A nanobody against chicken glutathione S-transferase

Target, the C-terminal domain of glutathione S-transferase from Gallus gallus: DLKERALIDMYVEGLADLYELIMMNVVQPADKKEEHLANALDKAANRYFPVFEKVLKDHGHDFLVGNKLSRADVHLLETILAVEESKPDALAKFPLLQSFKARTSNIPNIKKFLQPGSQRKPRL

Starting nanobody: QVQLVESGGGLVQPGGSLRLSCAASGFTARYIIMGWFRQDPGKEREFVAALLWNYPVTAYADSVKGRFTISRDNAKNTLYLQMNNPKPEDTAVYYCARIDGLASILERENYAYWGQGTQVTVSS

Structure prediction before any mutation:
Amino acid sequence: DLKERALIDMYVEGLADLYELIMMNVVQPADKKEEHLANALDKAANRYFPVFEKVLKDHGHDFLVGNKLSRADVHLLETILAVEESKPDALAKFPLLQSFKARTSNIPNIKKFLQPGSQRKPRL
Amino acid sequence: QVQLVESGGGLVQPGGSLRLSCAASGFTARYIIMGWFRQDPGKEREFVAALLWNYPVTAYADSVKGRFTISRDNAKNTLYLQMNNPKPEDTAVYYCARIDGLASILERENYAYWGQGTQVTVSS
Repeated sequence: DLKERALIDMYVEGLADLYELIMMNVVQPADKKEEHLANALDKAANRYFPVFEKVLKDHGHDFLVGNKLSRADVHLLETILAVEESKPDALAKFPLLQSFKARTSNIPNIKKFLQPGSQRKPRL
Repeated sequence: QVQLVESGGGLVQPGGSLRLSCAASGFTARYIIMGWFRQDPGKEREFVAALLWNYPVTAYADSVKGRFTISRDNAKNTLYLQMNNPKPEDTAVYYCARIDGLASILERENYAYWGQGTQVTVSS
């Protein structure tokens, strides 16, 4: 479905922006590192996670788009895990994202992809 | 358990090249940073280069930019430092080092695991 592909692409692009912001914190100068991380976490909590919580709430399905697993779900999961590396309680206000994380992390192909030391999956 | 074993050190002529290797084990963390530090006698270890394993995030000390290249081989779980056009001031003991997590790549104190070191001597 063309509309579903457009949504998937939009979600993936937005999530990639947040994910990159988080990953680049490791190379920030010491005097900028705390501010950079605080900015990334603020965006996660106040801009990104509320949007995806509402998406899941509005349609009531287990996945972001089309009631089936897509790249958007994998990118959301990866971003959640990266945020939680720095802020373990990041999902405290987002119960649907909490359920999403648990559910999606246990899908066998994704579970294998998330194993420590595994090569980054180039596609799903 | 994490083990880091360096190899490839030795004597090199100015303007030549040398490649250091660090065989690593214990890839149990979701995010792993690995890098190289070097040490002159009586000084603290100084940052040379590091990367976030399986992500396109790298950093280099200004003194080695353009001359040294850090890289990895996921199949062999090995980190490399390609030292091109070495200078006498690059003479030092080189250490492979590792962080499990997303901490600053630049700060020596964040690295919990260290190899035994390998001597590099650039002839004058």

The site was largely helical. It offered the nonpolar side chains of Y19, M23, M24, V26 and V27, and another stretch at L81, A82 and E85. All three of the nanobody's binding loops (CDR1 to CDR3) reached it. Numbering runs sequentially along each chain rather than by an antibody scheme. Every structure, and every verdict on whether a change helped or hurt binding, came from computation rather than measurement.

Trial 1. The nanobody received Y to L at position 55 (CDR2) and A to V at 103 (CDR3). Y55 had lain against the target's Y19 and M23, hydrogen bonding to Y19, while A103 had grazed V26 and K33. Predicted binding held level, and neither change was kept. L55 preserved the packing without the bond, which suggested that nonpolar contact mattered more.

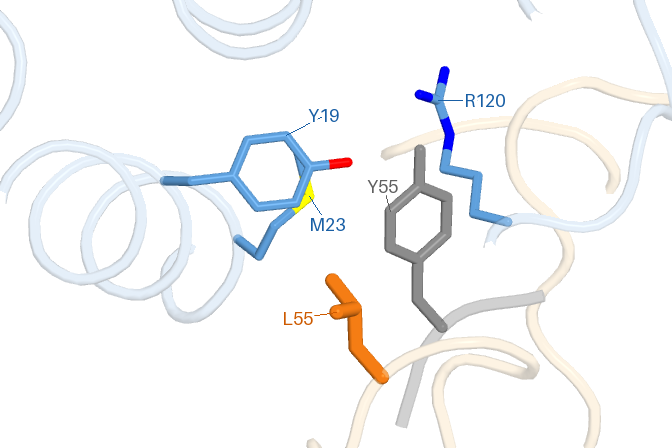
Y to L at 55 near target Y19, M23 and R120, with the old side chain gray, the new one orange and target residues blue. These views use one predicted model apiece and draw its polar contacts as dashes; the discussion ignores those that don't recur across predictions.

Trial 2. Y to F at position 31 (CDR1) came with V to L at 57 (CDR2). Y31 had touched the target's M23, A82 and E85, and V57 had touched M24. The variant ranked far lower and could not be placed reliably. Nothing in the contacts explained why such conservative changes cost so much.

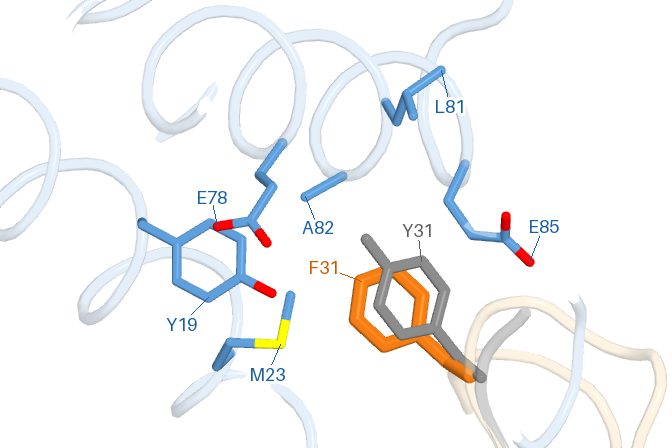
Y to F at 31, laid onto the earlier pose, near target M23, A82 and E85.

Trial 3. Y to K at position 31 replaced the same ring, and T to I at 58 replaced a CDR2 residue that skimmed the target's V27. Computed binding fell steeply, and no dependable pose emerged. Lysine may have been a poor substitute for a ring against M23 and A82, though either change could have been responsible.

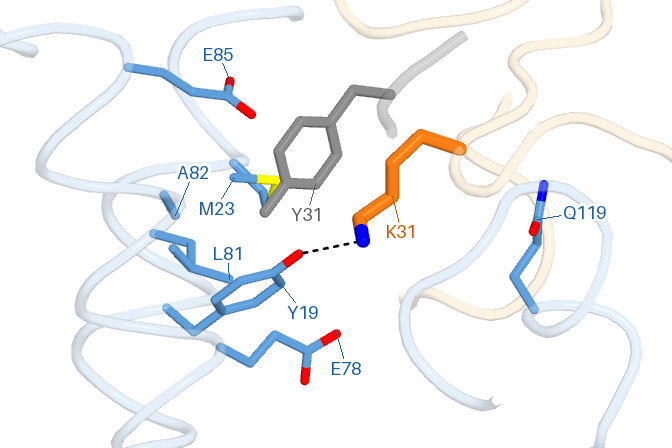
Y to K at 31 near target M23, A82 and E85.

Trial 4. CDR3 received I to R at position 99 and I to M at 105. I99 had no steady partner; I105 had rested on the target's V26 and V27, with a backbone-to-backbone hydrogen bond to V26. The ranking hardly moved, so the starting design stayed. R99 found no partner either. M105 lost V27 but kept both the packing and the bond at V26, which probably sufficed.

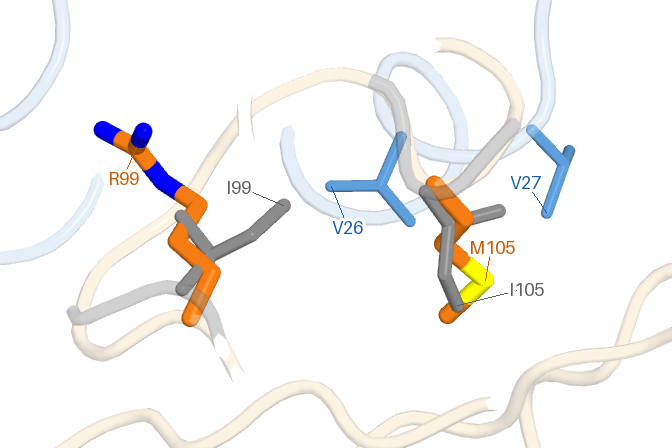
I to M at 105 and I to R at 99, with target V26 and V27.

Trial 5. The changes were A to Y at position 29 (CDR1) and N to H at 54 (CDR2). Both old residues had brushed a target loop, A29 at P116 and G117, and N54 at S118 to R120. Predicted binding was much weaker, with the pose uncertain. One of the rings may have fitted that loop badly.

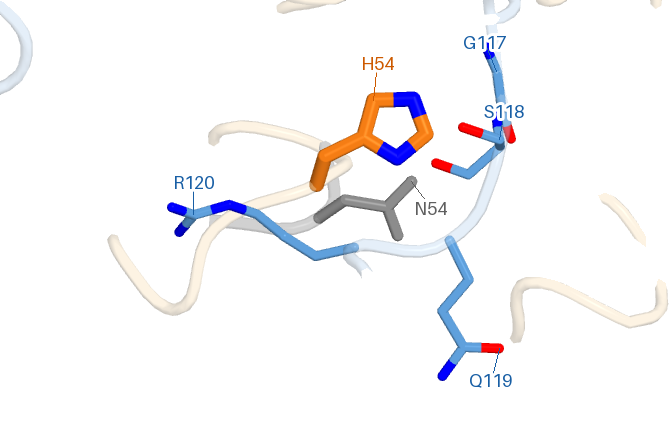
N to H at 54, laid onto the earlier pose, beside target G117 to R120.

Trial 6. Y to R at position 55 replaced the ring lying on the target's Y19 and M23. Computed binding went down sharply, and no convincing complex formed. Since leucine had been tolerated, the likely fault was a positive charge on a nonpolar patch near the target's R120.

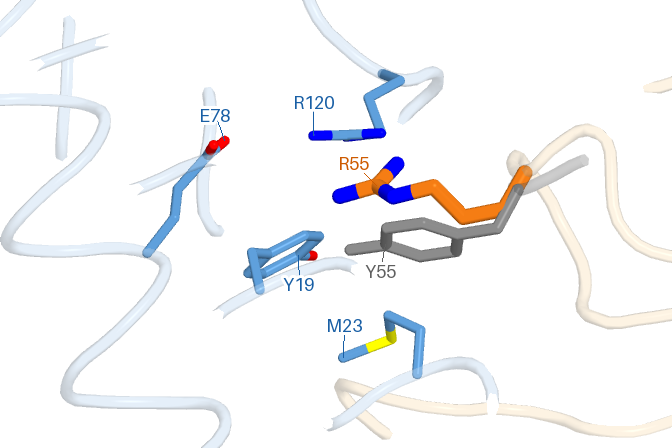
Y to R at 55, laid onto the earlier pose, near target Y19, M23 and R120.

Trial 7. I to F at position 105 altered the residue that rested on the target's V26 and V27. This variant ranked far lower and lacked a trustworthy pose. Isoleucine and flexible methionine had both fitted, so a broad, rigid ring may have obstructed the close backbone approach to V26.

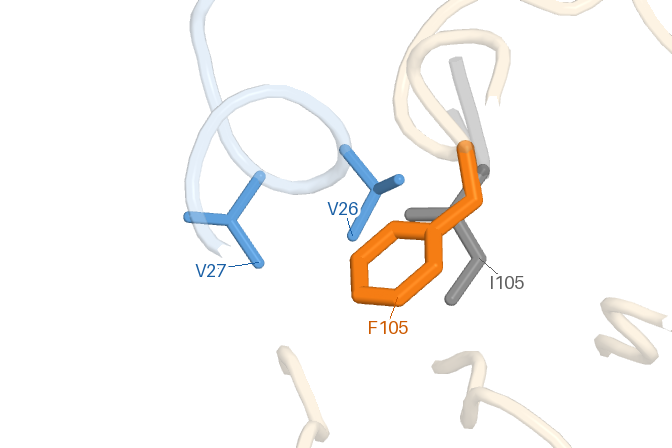
I to F at 105 beside target V26 and V27.

Trial 8. Y to W at position 55 was paired with A to E at 103. The old residues had lain on the target's Y19 and M23 and grazed V26 and K33, respectively. Predicted binding was stronger, making this the best design so far. W55 gave up the hydrogen bond but extended its packing to E20, R120 and P122, while E103 stayed peripheral. The nanobody's Y31 gained a hydrogen bond to the A82 backbone, and its framework N74 one to Q119. Broader packing may have helped, as may a negative charge near K33.

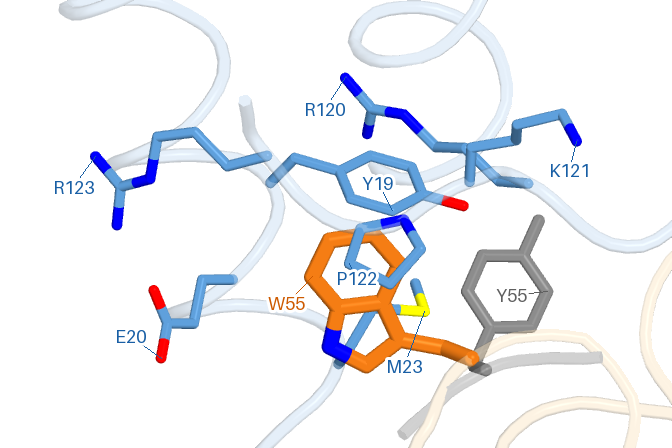
Y to W at 55 among target Y19, E20, M23, R120 and P122.

Trial 9. CDR1 received T to I at position 28 and R to M at 30. T28 had skimmed the target's P116, and R30 had leaned on L81. Computed binding dropped heavily. M30 still touched L81, and I28 brushed P116 and G117, so the contacts offered little explanation. Losing a positive charge near E85 was one possibility.

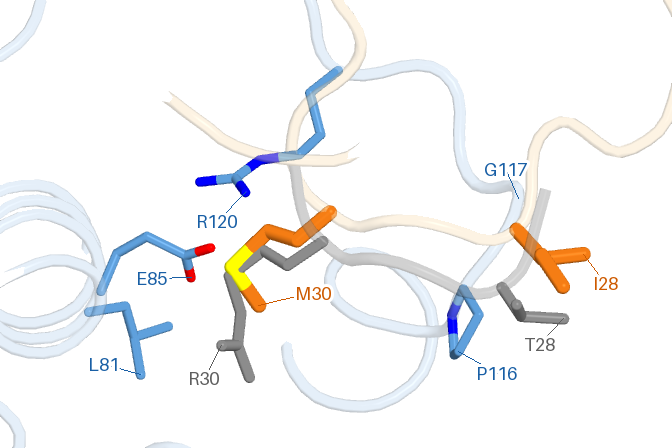
R to M at 30 and T to I at 28 near target L81, E85, P116 and G117.

Trial 10. V to I at position 57 accompanied L to R at 102 (CDR3). V57 had touched the target's M24 and V27, and L102 had touched M23, V26 and E85. The pair ranked far lower. I57 added contact with M23. R102 formed a salt bridge with E85 and hydrogen bonds to S86 and the A82 backbone, but left V26, and the nanobody's Y31 lost its hold on A82. The new polar bonds may not have repaid the disrupted packing.

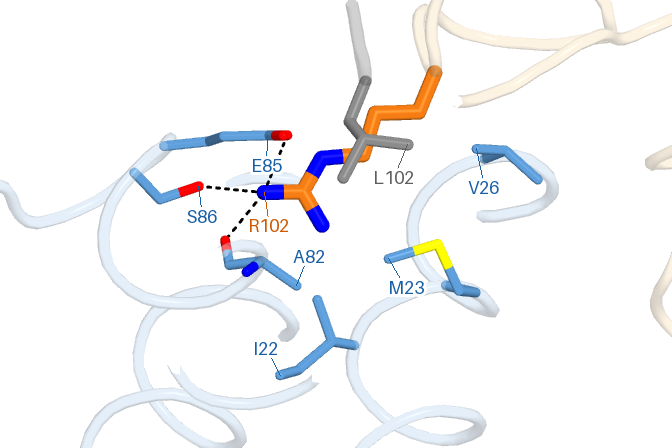
L to R at 102 near target M23, V26, A82, E85 and S86.

Trial 11. W to V at position 55 came with L to M at 106 (CDR3). W55 had spanned the target's Y19, E20, M23, R120 and P122; L106 had only grazed V26 to Q28. Predicted binding was essentially unchanged, and the pair was not adopted. M106 stayed marginal, and the nanobody's S104 gained a hydrogen bond to K33. V55 retained only Y19, E20 and M23, suggesting that tryptophan's longer reach was dispensable.

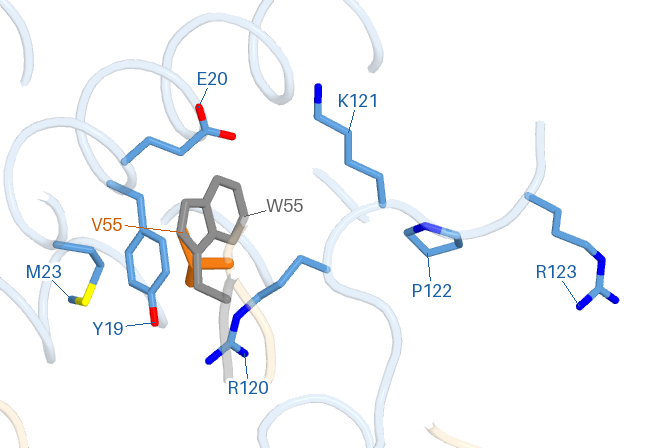
W to V at 55 near target Y19, E20, M23, R120 and P122.

Trial 12. L to Y at position 106 was made alone, at the same light contact with the target's V26 to Q28. Computed binding went up, and this became the best design so far. Y106 settled against V27 and hydrogen bonded to its backbone. Tyrosine apparently supplied both a packing surface and a polar group, which leucine and methionine could not.

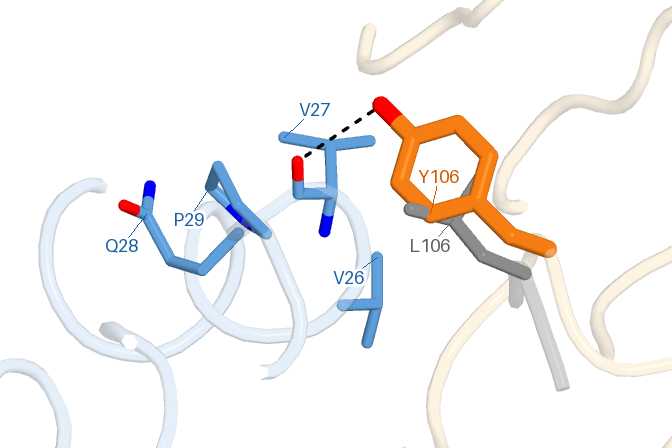
L to Y at 106 beside target V26, V27 and Q28.

Trial 13. A to R at position 29 was combined with V to L at 57. A29 had brushed the target's P116 and G117, and V57 had rested on V27. The variant ranked about level and was set aside. R29 made only glancing contacts, now including E85, while L57 touched M24 and V27. Both positions seemed to have room for a longer side chain.

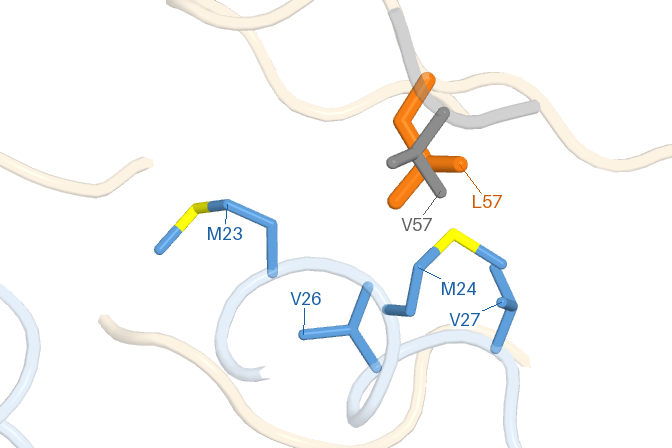
V to L at 57 near target M23, M24, V26 and V27.

Trial 14. Y to D at position 31 replaced a ring that lay on the target's M23, A82 and E85 and bonded to the A82 backbone. Predicted binding was far weaker. The pose shifted, and D31 hydrogen bonded to Y19 but sat close to the like-charged E85. Lost packing and repulsion probably outweighed that bond and a salt bridge gained between the nanobody's R30 and E85.

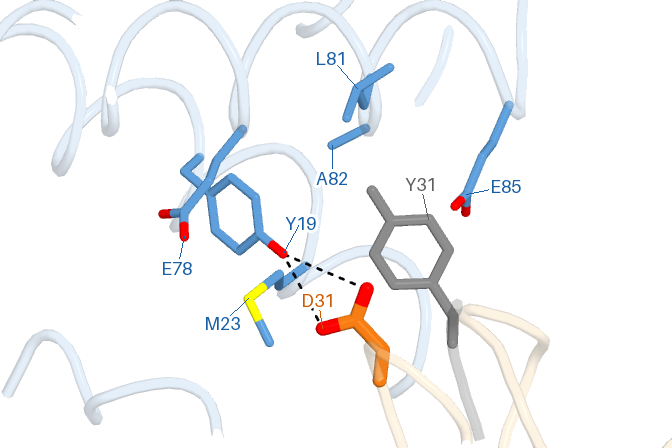
Y to D at 31 near target Y19, M23, A82 and E85.

Trial 15. Y to F at position 31, now alone, removed only the hydroxyl from that ring. Computed binding held steady, and tyrosine was retained. F31 lost the hydrogen bond but packed against the target's M23, L81, A82 and E85, so the ring seemed to be what counted. Each change from trial 2 had now been tolerated; that earlier loss may have reflected their combination or the weaker parent design.

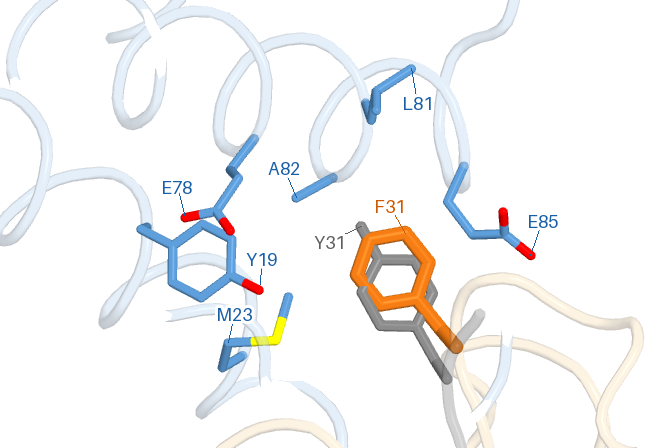
Y to F at 31 among target M23, L81, A82 and E85.

Trial 16. The changes were T to F at position 28 and Y to T at 106. T28 had skimmed the target's P116, and Y106 had packed against V27 and bonded to its backbone. The design ranked much lower. Neither new residue held a steady contact, and the nanobody's Y31 lost its bond to A82. Threonine was probably too short to reach V27, though F28 may have shared the blame.

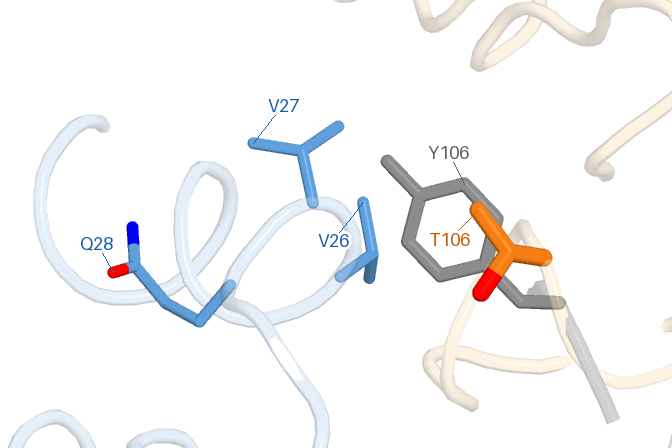
Y to T at 106 near target V26, V27 and Q28.

Trial 17. N to I at position 54 came with W to Y at 55. N54 had grazed the target's Y19, S118 and R120, and W55 had covered Y19, E20, M23 and R120. Predicted binding was stronger, and both changes entered the best design so far. I54 made the same light contacts, and Y55 kept all but R120. The contacts did not account for the gain or show which change produced it.

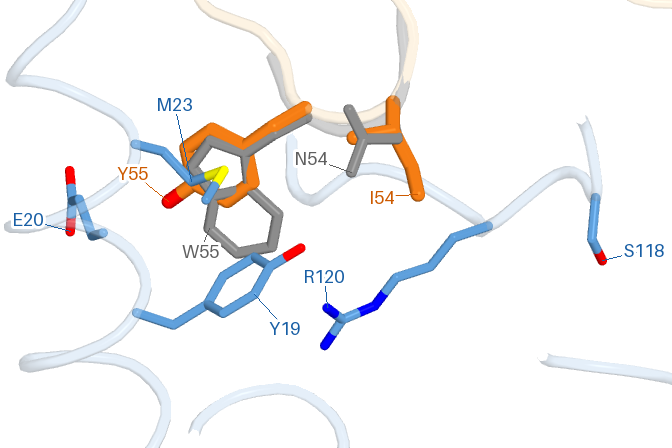
W to Y at 55 and N to I at 54 near target Y19, E20, M23, S118 and R120.

Trial 18. A to S at position 29 was paired with Y to F at 55. A29 had brushed the target's P116 and G117, and Y55 had lain on Y19, E20 and M23. Computed binding stayed about the same, and neither change was kept. Both new residues reproduced those contacts, although the nanobody's R30 lost a hydrogen bond to the L114 backbone and its P56 left P122. The hydroxyl at 55 again appeared optional.

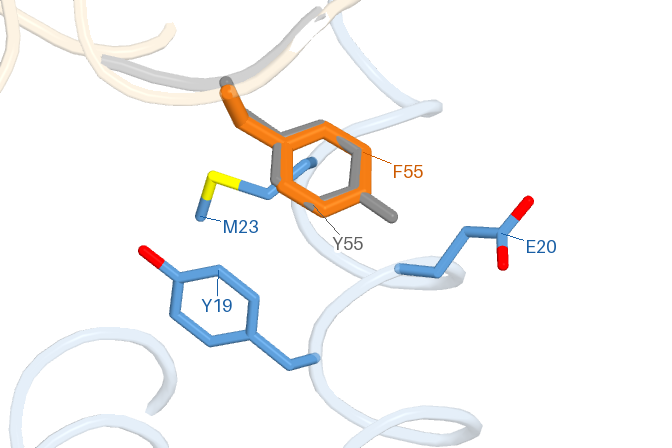
Y to F at 55 beside target Y19, E20 and M23.

The best design overall came from trial 17 and ranked far higher than the start, with a confidently predicted interface. It carried N to I at 54, A to E at 103 and L to Y at 106, with tyrosine restored at 55.

Final nanobody: QVQLVESGGGLVQPGGSLRLSCAASGFTARYIIMGWFRQDPGKEREFVAALLWIYPVTAYADSVKGRFTISRDNAKNTLYLQMNNPKPEDTAVYYCARIDGLESIYERENYAYWGQGTQVTVSS

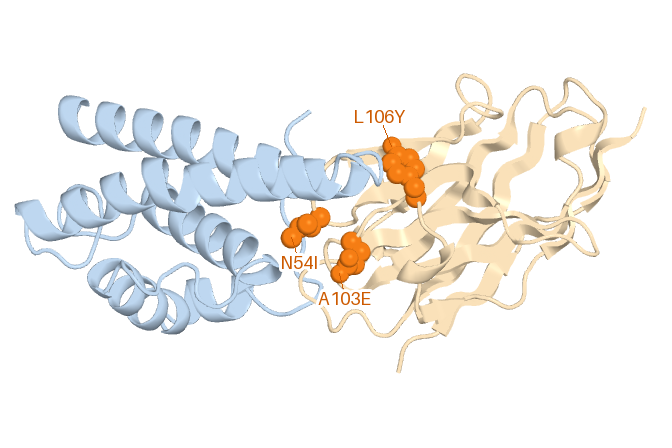
The final complex, with the target pale blue, the nanobody pale orange and side chains that differ from the start as orange spheres.

The predictions favored a binder that covered the target's M23, V26 and V27 with uncharged side chains. Binder position 31 was best served by an aromatic ring against M23 and A82, and 55 by an aromatic or aliphatic group against Y19 and M23. Valine at 57 and leucine at 102 filled out this surface. Position 105 suited isoleucine or methionine, with its backbone bonded to V26, and tyrosine at 106, gripping V27, gave the only gain traceable to a single change. I54 and E103 were favored only alongside other changes.

The clearest things to avoid were aspartate at 31, arginine at 55 and phenylalanine at 105. Lysine at 31, arginine at 102, threonine at 106 and replacements of the binder's T28 or R30 were also suspect, though tested only in pairs. New polar bonds did not rescue predicted binding when central packing was lost.